Mutating an antibody against a MerR-type domain

The binder covers a largely helical surface of the target, together with adjoining loops and a little strand, where arginines lie among polar and hydrophobic side chains. The target is an HTH merR-type domain-containing protein from Phycisphaerae, and the binder is an antibody Fv with a heavy and a light chain.

Target sequence: MLTDNVIPRLTTPGVIARRLGQPLHRVLYVLRTRSYISPVAKAGTLRLYDSDAVSAVEQELVAIDAGNNGRDQGRSGKGDKK

Starting design: VH: EVQLVESGGGLIQPGGSLRLSCVVSGFTFSSYDFSWIRQAPGKGLEWVSVIDVRGYTNYADSVKGRFTISRDSSQNTLYLQMNSLRAEDTAVYYCARELFYDIAWGQGTLVTVSS VL: DIQMTQSPSPLSASVGDRVTITCQASQDIDIYVNWYQQKPGKAPKLLIHDASKLQAGVPSRFSGSGSGTDFTFTISSLQPEDIATYYCQQTFELPWTFGGGTKVEIK

The two are predicted to dock like this:
Amino acid sequence: MLTDNVIPRLTTPGVIARRLGQPLHRVLYVLRTRSYISPVAKAGTLRLYDSDAVSAVEQELVAIDAGNNGRDQGRSGKGDKK
Amino acid sequence: EVQLVESGGGLIQPGGSLRLSCVVSGFTFSSYDFSWIRQAPGKGLEWVSVIDVRGYTNYADSVKGRFTISRDSSQNTLYLQMNSLRAEDTAVYYCARELFYDIAWGQGTLVTVSS
Amino acid sequence: DIQMTQSPSPLSASVGDRVTITCQASQDIDIYVNWYQQKPGKAPKLLIHDASKLQAGVPSRFSGSGSGTDFTFTISSLQPEDIATYYCQQTFELPWTFGGGTKVEIK
Repeated sequence: MLTDNVIPRLTTPGVIARRLGQPLHRVLYVLRTRSYISPVAKAGTLRLYDSDAVSAVEQELVAIDAGNNGRDQGRSGKGDKK
Repeated sequence: EVQLVESGGGLIQPGGSLRLSCVVSGFTFSSYDFSWIRQAPGKGLEWVSVIDVRGYTNYADSVKGRFTISRDSSQNTLYLQMNSLRAEDTAVYYCARELFYDIAWGQGTLVTVSS
Repeated sequence: DIQMTQSPSPLSASVGDRVTITCQASQDIDIYVNWYQQKPGKAPKLLIHDASKLQAGVPSRFSGSGSGTDFTFTISSLQPEDIATYYCQQTFELPWTFGGGTKVEIK
């Protein structure tokens, strides 16, 4: 059923952190420093995001952790190219 | 030992171009975001640009369209290409790395833009 | 852009004095303030992140507090090696912006 004025689902940094199993401060760091991950709305200092942000934050944290430990990124052979 | 070493500064006429380099050692280059920050003689600090681990960039409005930040992980080097230089670009330029609260700065390189 | 207004500047104090520097943001920035120390001819050194969290190796006489728009940096007992210019920086939103600096001098 299509309805008029359906607002896309919004998520908070806290929800992103819970979904990813990550400390909130790591999620907030990514969101403050990765300008391509744009909030879709703001409420004071609280920034709100769409569902695509969850995947983007996860990718950034994987990249950060792989470099920090020296572990190979994408060694699993999934063929993902960036 | 963590080191960030800037080079490429010098004296240039208005409208000229320079490329700054920041060669790093003692840490994994690919893990960090990098920024350029500048300080005019006797003045405060001004953030110039950032490039993140995946290559996304951002710039201060005062340099947009004239400066380009880039990184080359094969050479452990951060760059700042500065075009259309103006007298107000005269400053010591620092490179800095950041990962969460792990922040370290180089010692800077002086750029003087003068007739 | 978020403006950071820092005071006093300059600041004269005696060795052993309690030194207090304030920084005011033009909007609510939660806790996202860093404090830097810069000695003449040197790069800035990060002392405090997220308003109050000391970096490793930073002496405990340095402290920070605040949230929202008003932030305070304190040296509990000024030492000769603390003569420097101190900067606040907001890290809430690009572009990152700094206060104008506070030069701490011995009177």

Every structure and binding effect here is a computer prediction, and none has been measured. Residues are numbered sequentially along each chain, not by an antibody scheme. Each variant is built on and compared with the template, meaning the best design so far.

1. Problem: Does heavy E98R make the binder stick better to the target in the model? Solution: No, predicted binding stays roughly where it was. Heavy Glu98, in CDR-H3, rests against target Tyr29. Arginine keeps that contact in a shifted pose but brings its positive charge near target Arg32. Since reversing the charge matters so little, the glutamate's charge probably contributes little. The template is unchanged.

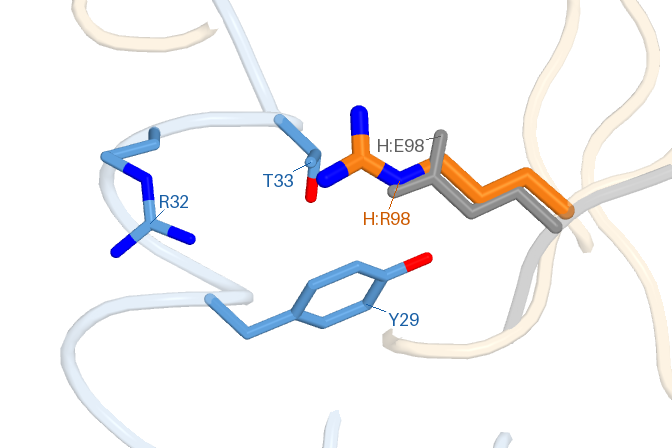
Heavy E98R near target Tyr29, Arg32 and Thr33, with the old side chain in gray, the new one in orange and target residues in blue. The close-ups each come from a single predicted structure, whose polar contacts are dashed; only those that persist from model to model count as bonds in the text.

2. Problem: Would heavy F100N make the binder better? Solution: Probably not; it looks far worse in the prediction. Heavy Phe100, in CDR-H3, lies against target Arg26, Tyr29 and Ile64. With asparagine, the complex cannot be modelled reliably, so there are no new contacts to read. A small polar amide probably cannot replace a ring that covers so much nonpolar surface. Phenylalanine stays.

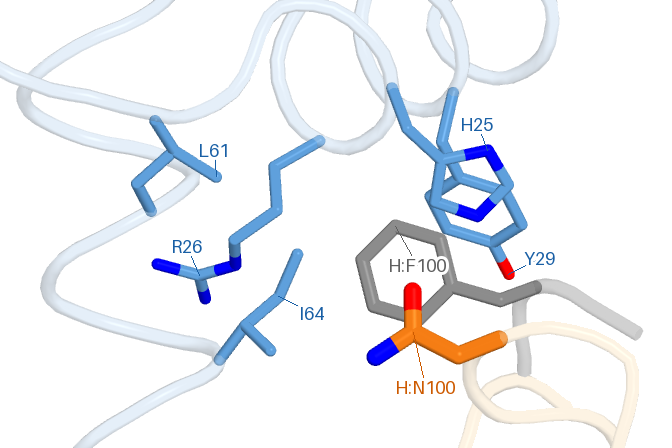
Heavy F100N with target Arg26, Tyr29 and Ile64.

3. Problem: Does heavy D52W/light D30H compromise predicted binding relative to the template? Solution: Yes, it compromises it. Heavy Asp52, in CDR-H2, sits against target Arg34, and tryptophan extends the contact to target Thr33. Light Asp30, in CDR-L1, grazes target Thr45, whereas histidine finds no lasting partner. The binder moves, and light Phe92 loses its contact with target Thr45 and its backbone hydrogen bond to target Arg47. The bulky tryptophan may force this move, but the two mutations cannot be judged separately. Neither is kept.

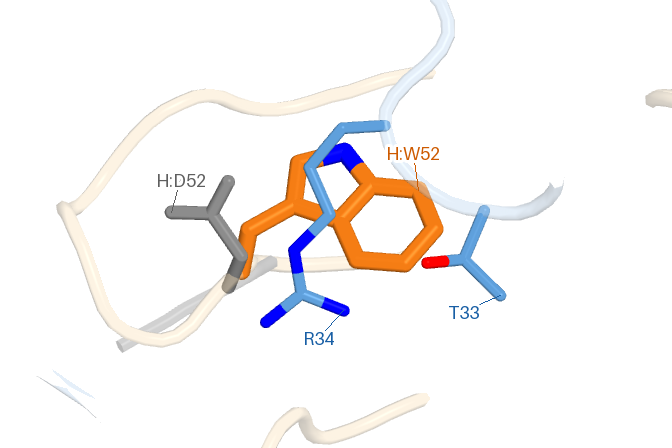
Heavy D52W with target Thr33 and Arg34, the old binder superposed on the new pose.

4. Problem: Is heavy V53I expected to be affinity-enhancing or affinity-reducing? Solution: It is expected to be enhancing. Heavy Val53, in CDR-H2, touches Ala63 on a target helix. Isoleucine, one carbon larger, also reaches target Ile64 as the pose adjusts. The gain plausibly comes from covering this small hydrophobic patch more fully. This variant becomes the template.

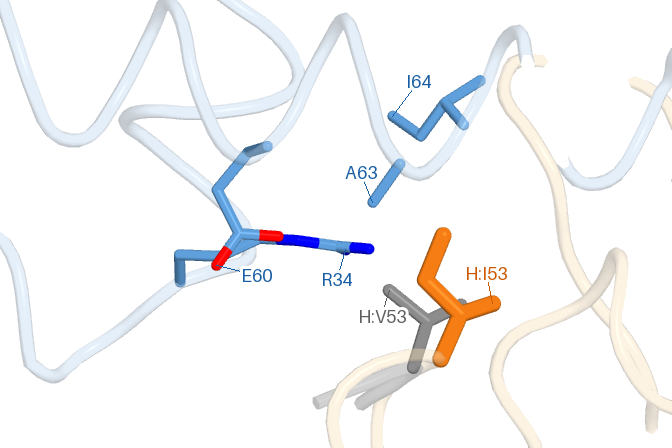
Heavy V53I with target Arg34, Glu60, Ala63 and Ile64.

5. Problem: Is the light D30Q variant predicted to bind more tightly than the template? Solution: No, about as tightly. Light Asp30 has no consistent partner in this template, while the longer glutamine hydrogen-bonds to both the backbone and side chain of target Thr45. These bonds may do little more than replace bonds to water. The mutation is not adopted here.

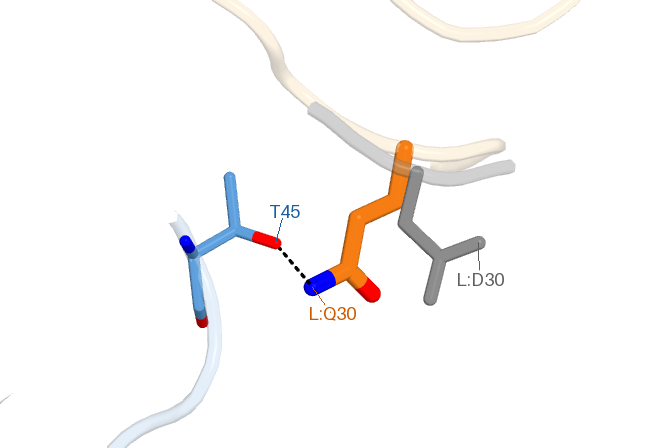
Light D30Q beside target Thr45.

6. Problem: Does light F92W improve the binder's modelled hold on the target? Solution: Yes, it improves predicted binding. Light Phe92, in CDR-L3, lies against target Thr45 and Arg47 and makes a backbone hydrogen bond to that arginine. Tryptophan has the same partners, so no new contact explains the gain. Its broader ring may simply cover them better, as aromatic faces often suit arginine. The template now carries light Trp92 and heavy Ile53.

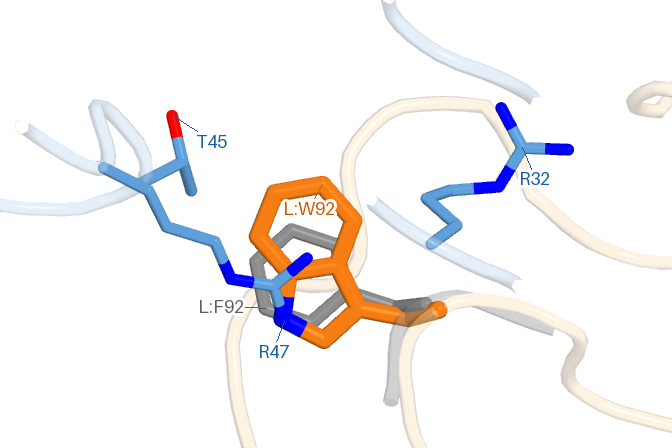
Light F92W with target Arg32, Thr45 and Arg47.

7. Problem: Would heavy D102T make the binder better? Solution: Probably not; the prediction looks worse. Neither aspartate nor threonine at this CDR-H3 position stays in touch with the target, yet the binder settles differently. Heavy Arg54 loses its hydrogen bond to target Tyr36 and its contact with target Ala63. Heavy Asn58 trades target Ser35 for the backbone of target Thr33, and heavy Asp33 picks up target Tyr29. The effect seems indirect, perhaps through loop shape or the lost charge. Aspartate stays.

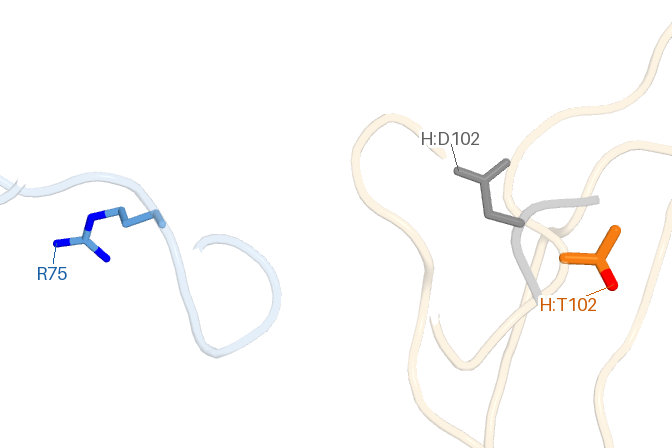
Heavy D102T with target Arg75.

8. Problem: Does heavy D52A/light D30Q compromise predicted binding relative to the template? Solution: No, it is an improvement. In the template, heavy Asp52 forms a salt bridge with target Arg34 but also sits close to the like charge of target Glu60. Alanine gives up both and only brushes the arginine. Light Gln30 again hydrogen-bonds to target Thr45, and in the adjusted pose heavy Arg54 leans against target Gln59. D30Q alone was neutral on an earlier template, which suggests that relieving repulsion at heavy position 52 helps, although D52A is not tested alone. Both mutations join the template.

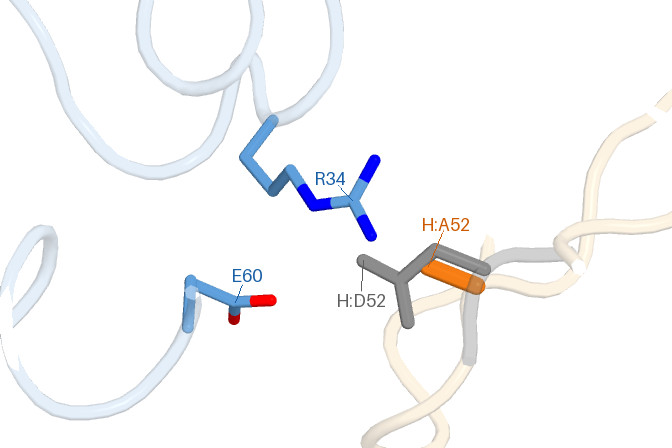
Heavy D52A with target Arg34 and Glu60.

9. Problem: Is heavy L99K expected to raise or lower affinity? Solution: It is expected to do neither. Heavy Leu99, in CDR-H3, touches target Ile64. Lysine preserves that contact, presumably through its hydrocarbon stem, and adds a hydrogen bond to target Asn68. As the binder shifts, heavy Glu98 engages target Tyr29, but heavy Ser31 loses its bond to the backbone of target Gly67. The gains and losses may cancel. Leucine stays.

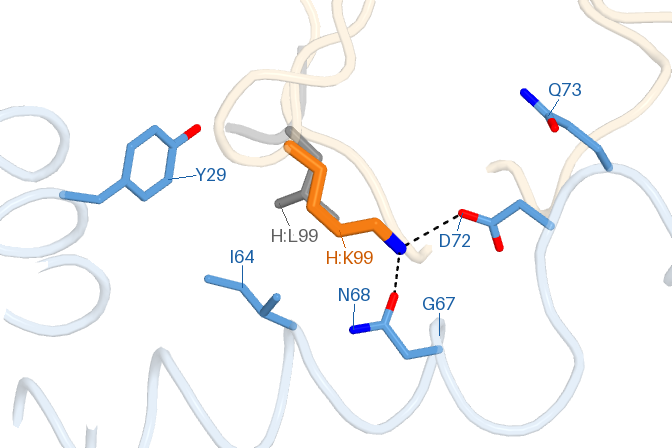
Heavy L99K with target Tyr29, Ile64, Gly67 and Asn68.

10. Problem: Does the light D28L variant bind more tightly than the template in the model? Solution: No, it is predicted to bind about as tightly. Light Asp28, in CDR-L1, rests against target Thr45, and leucine does the same. This contact seems indifferent to whether the side chain is acidic or hydrophobic. The template is unchanged.

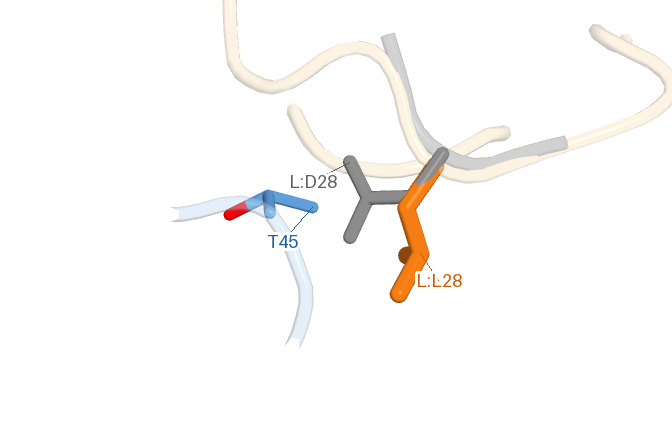
Light D28L beside target Thr45.

11. Problem: Does heavy I53Y make the modelled binder stick better? Solution: No, it makes predicted binding worse. Tyrosine touches target Ala63 and Ile64 just as isoleucine does, but the binder is displaced. Heavy Arg54 loses its hydrogen bonds to target Tyr36 and Gln59, and the heavy Phe100 backbone loses its bond to target Tyr29. Heavy Asp33 and Glu98 gain contacts with that tyrosine, apparently without compensating. The patch seems to have room for isoleucine but not for an aromatic ring. Isoleucine stays.

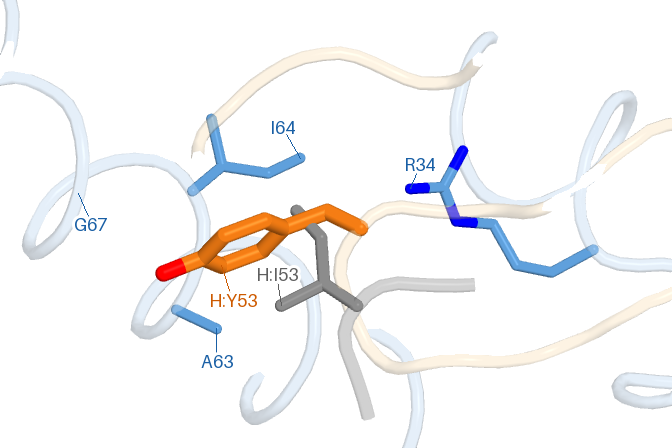
Heavy I53Y with target Arg34, Ala63, Ile64 and Gly67.

12. Problem: Would heavy S31N/light D50Y make the binder better? Solution: Probably not; the prediction looks unchanged. Heavy Ser31, in CDR-H1, hydrogen-bonds to the backbone of target Gly67, and asparagine does the same job. Light Asp50, in CDR-L2, has no regular target partner, and tyrosine only skims target Arg32. Elsewhere, contacts around target Tyr29 are exchanged and heavy Asn58 lets go of target Ser35. Together the mutations seem to add little, and neither is kept.

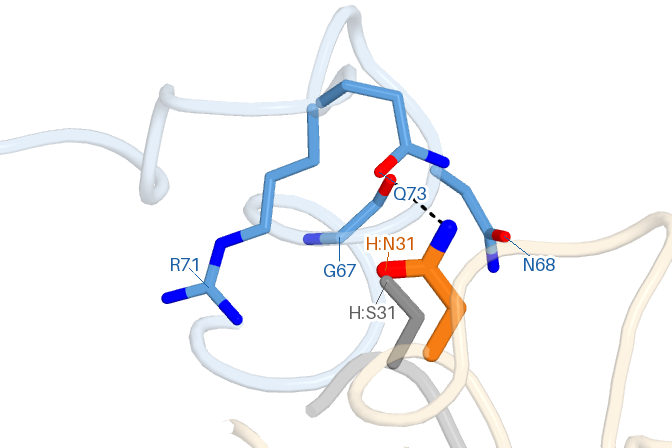
Heavy S31N with target Gly67, Asn68, Arg71 and Gln73.

13. Problem: Does heavy D33E/Y56D compromise predicted binding relative to the template? Solution: Yes, severely. Heavy Asp33, in CDR-H1, forms a salt bridge with target Arg34, which glutamate retains while also reaching target Tyr29. Heavy Tyr56, in CDR-H2, spreads across target Arg34, Ser35 and Tyr36. Aspartate keeps a bond to the serine's backbone and a contact with Tyr36, but loses the arginine and the bond to the serine's side chain. Removing the ring is a plausible cause, though the longer glutamate and the altered pose may share the blame. Neither mutation is kept.

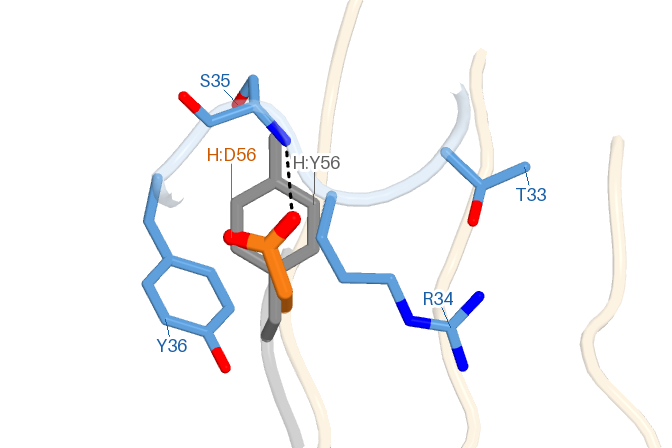
Heavy Y56D with target Thr33, Arg34, Ser35 and Tyr36.

14. Problem: Is heavy E98D expected to enhance or reduce affinity? Solution: It is expected to do neither. Heavy Glu98 makes only glancing contact with target Tyr29 in this template, whereas aspartate hydrogen-bonds to it. The pose changes, bringing heavy Tyr101 to target Tyr29 and Arg32. These additions yield no predicted benefit and, as with E98R, the position appears tolerant. Glutamate stays.

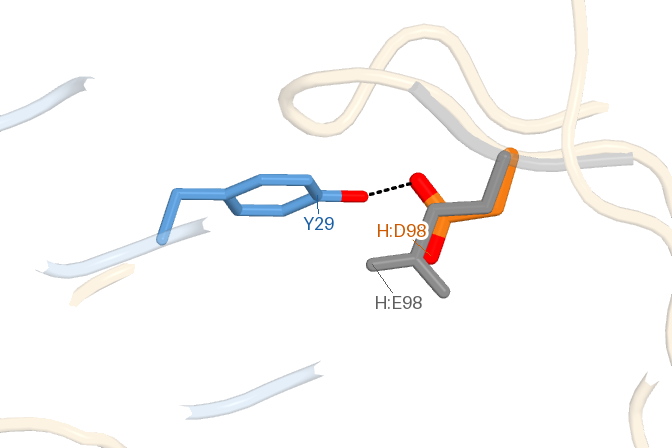
Heavy E98D beside target Tyr29, the old binder superposed on the new pose.

15. Problem: Is the heavy N58L variant predicted to bind more tightly than the template? Solution: No, about as tightly. Heavy Asn58, in CDR-H2, hydrogen-bonds to target Ser35. Leucine cannot make this bond and hardly reaches the serine once the binder resettles. The bond therefore seems dispensable. The template is unchanged.

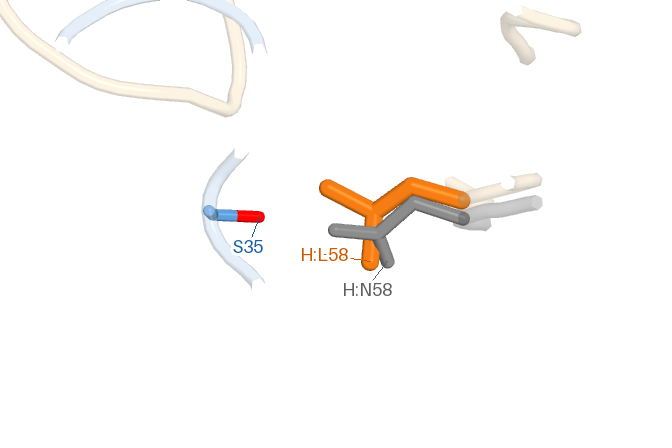
Heavy N58L beside target Ser35.

16. Problem: Does heavy D33Y strengthen the binder's modelled grip? Solution: No, it makes predicted binding worse. The salt bridge from heavy Asp33 to target Arg34 disappears, and tyrosine instead lies against target Thr33 and hydrogen-bonds to its backbone. Heavy Ser31 and Glu98 gain bonds to target Asn68 and Tyr29, respectively. These neutral contacts probably cannot replace the charge pair, though the poor showing of D33E/Y56D warns that keeping the pair is not sufficient. Aspartate stays.

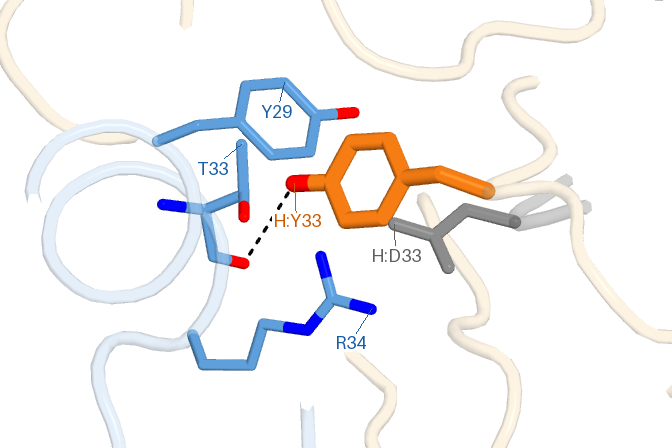
Heavy D33Y with target Tyr29, Thr33 and Arg34.

The best design overall is variant 8, which carries heavy D52A/V53I and light D30Q/F92W. It is predicted to bind far better than the starting design, and its interface is modelled with confidence.

Final design: VH: EVQLVESGGGLIQPGGSLRLSCVVSGFTFSSYDFSWIRQAPGKGLEWVSVIAIRGYTNYADSVKGRFTISRDSSQNTLYLQMNSLRAEDTAVYYCARELFYDIAWGQGTLVTVSS VL: DIQMTQSPSPLSASVGDRVTITCQASQDIQIYVNWYQQKPGKAPKLLIHDASKLQAGVPSRFSGSGSGTDFTFTISSLQPEDIATYYCQQTWELPWTFGGGTKVEIK

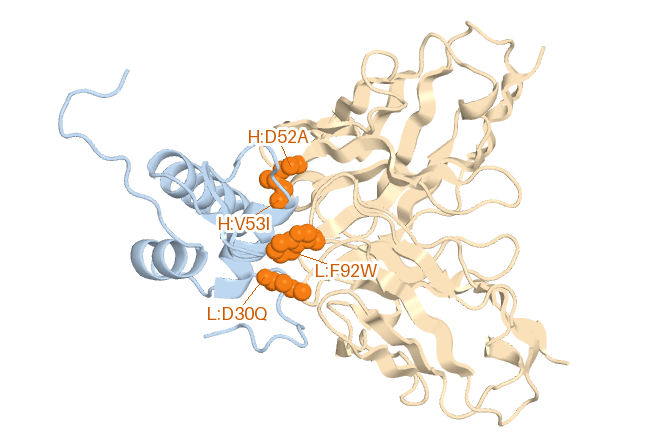
The final complex, with the target in pale blue, the binder in pale orange and side chains that differ from the start as orange spheres.

For this target, the predictions favor an aromatic ring at heavy position 100 against target Arg26 and Tyr29, and tryptophan at light position 92 over target Thr45 and Arg47. Target Ala63 and Ile64 are best served by a medium-sized aliphatic residue, isoleucine, at heavy position 53. Around target Arg34, they favor aspartate at heavy position 33. On the evidence of paired mutations only, they also favor tyrosine at heavy position 56 and a small, uncharged residue at heavy position 52, near target Glu60.

Heavy Arg54, which pairs with target Glu60, is never mutated, but its hydrogen bond to target Tyr36 disappears in the poorer D102T and I53Y variants, so its placement looks worth protecting. Heavy positions 58, 98 and 99 and light positions 28 and 30 tolerate the single mutations tried, and extra hydrogen bonds there bring no predicted gain by themselves. The predictions argue against a small polar residue at heavy position 100, bulky rings at heavy positions 33, 53 and possibly 52, and assuming that heavy Asp102 is free to change because it makes no lasting contact.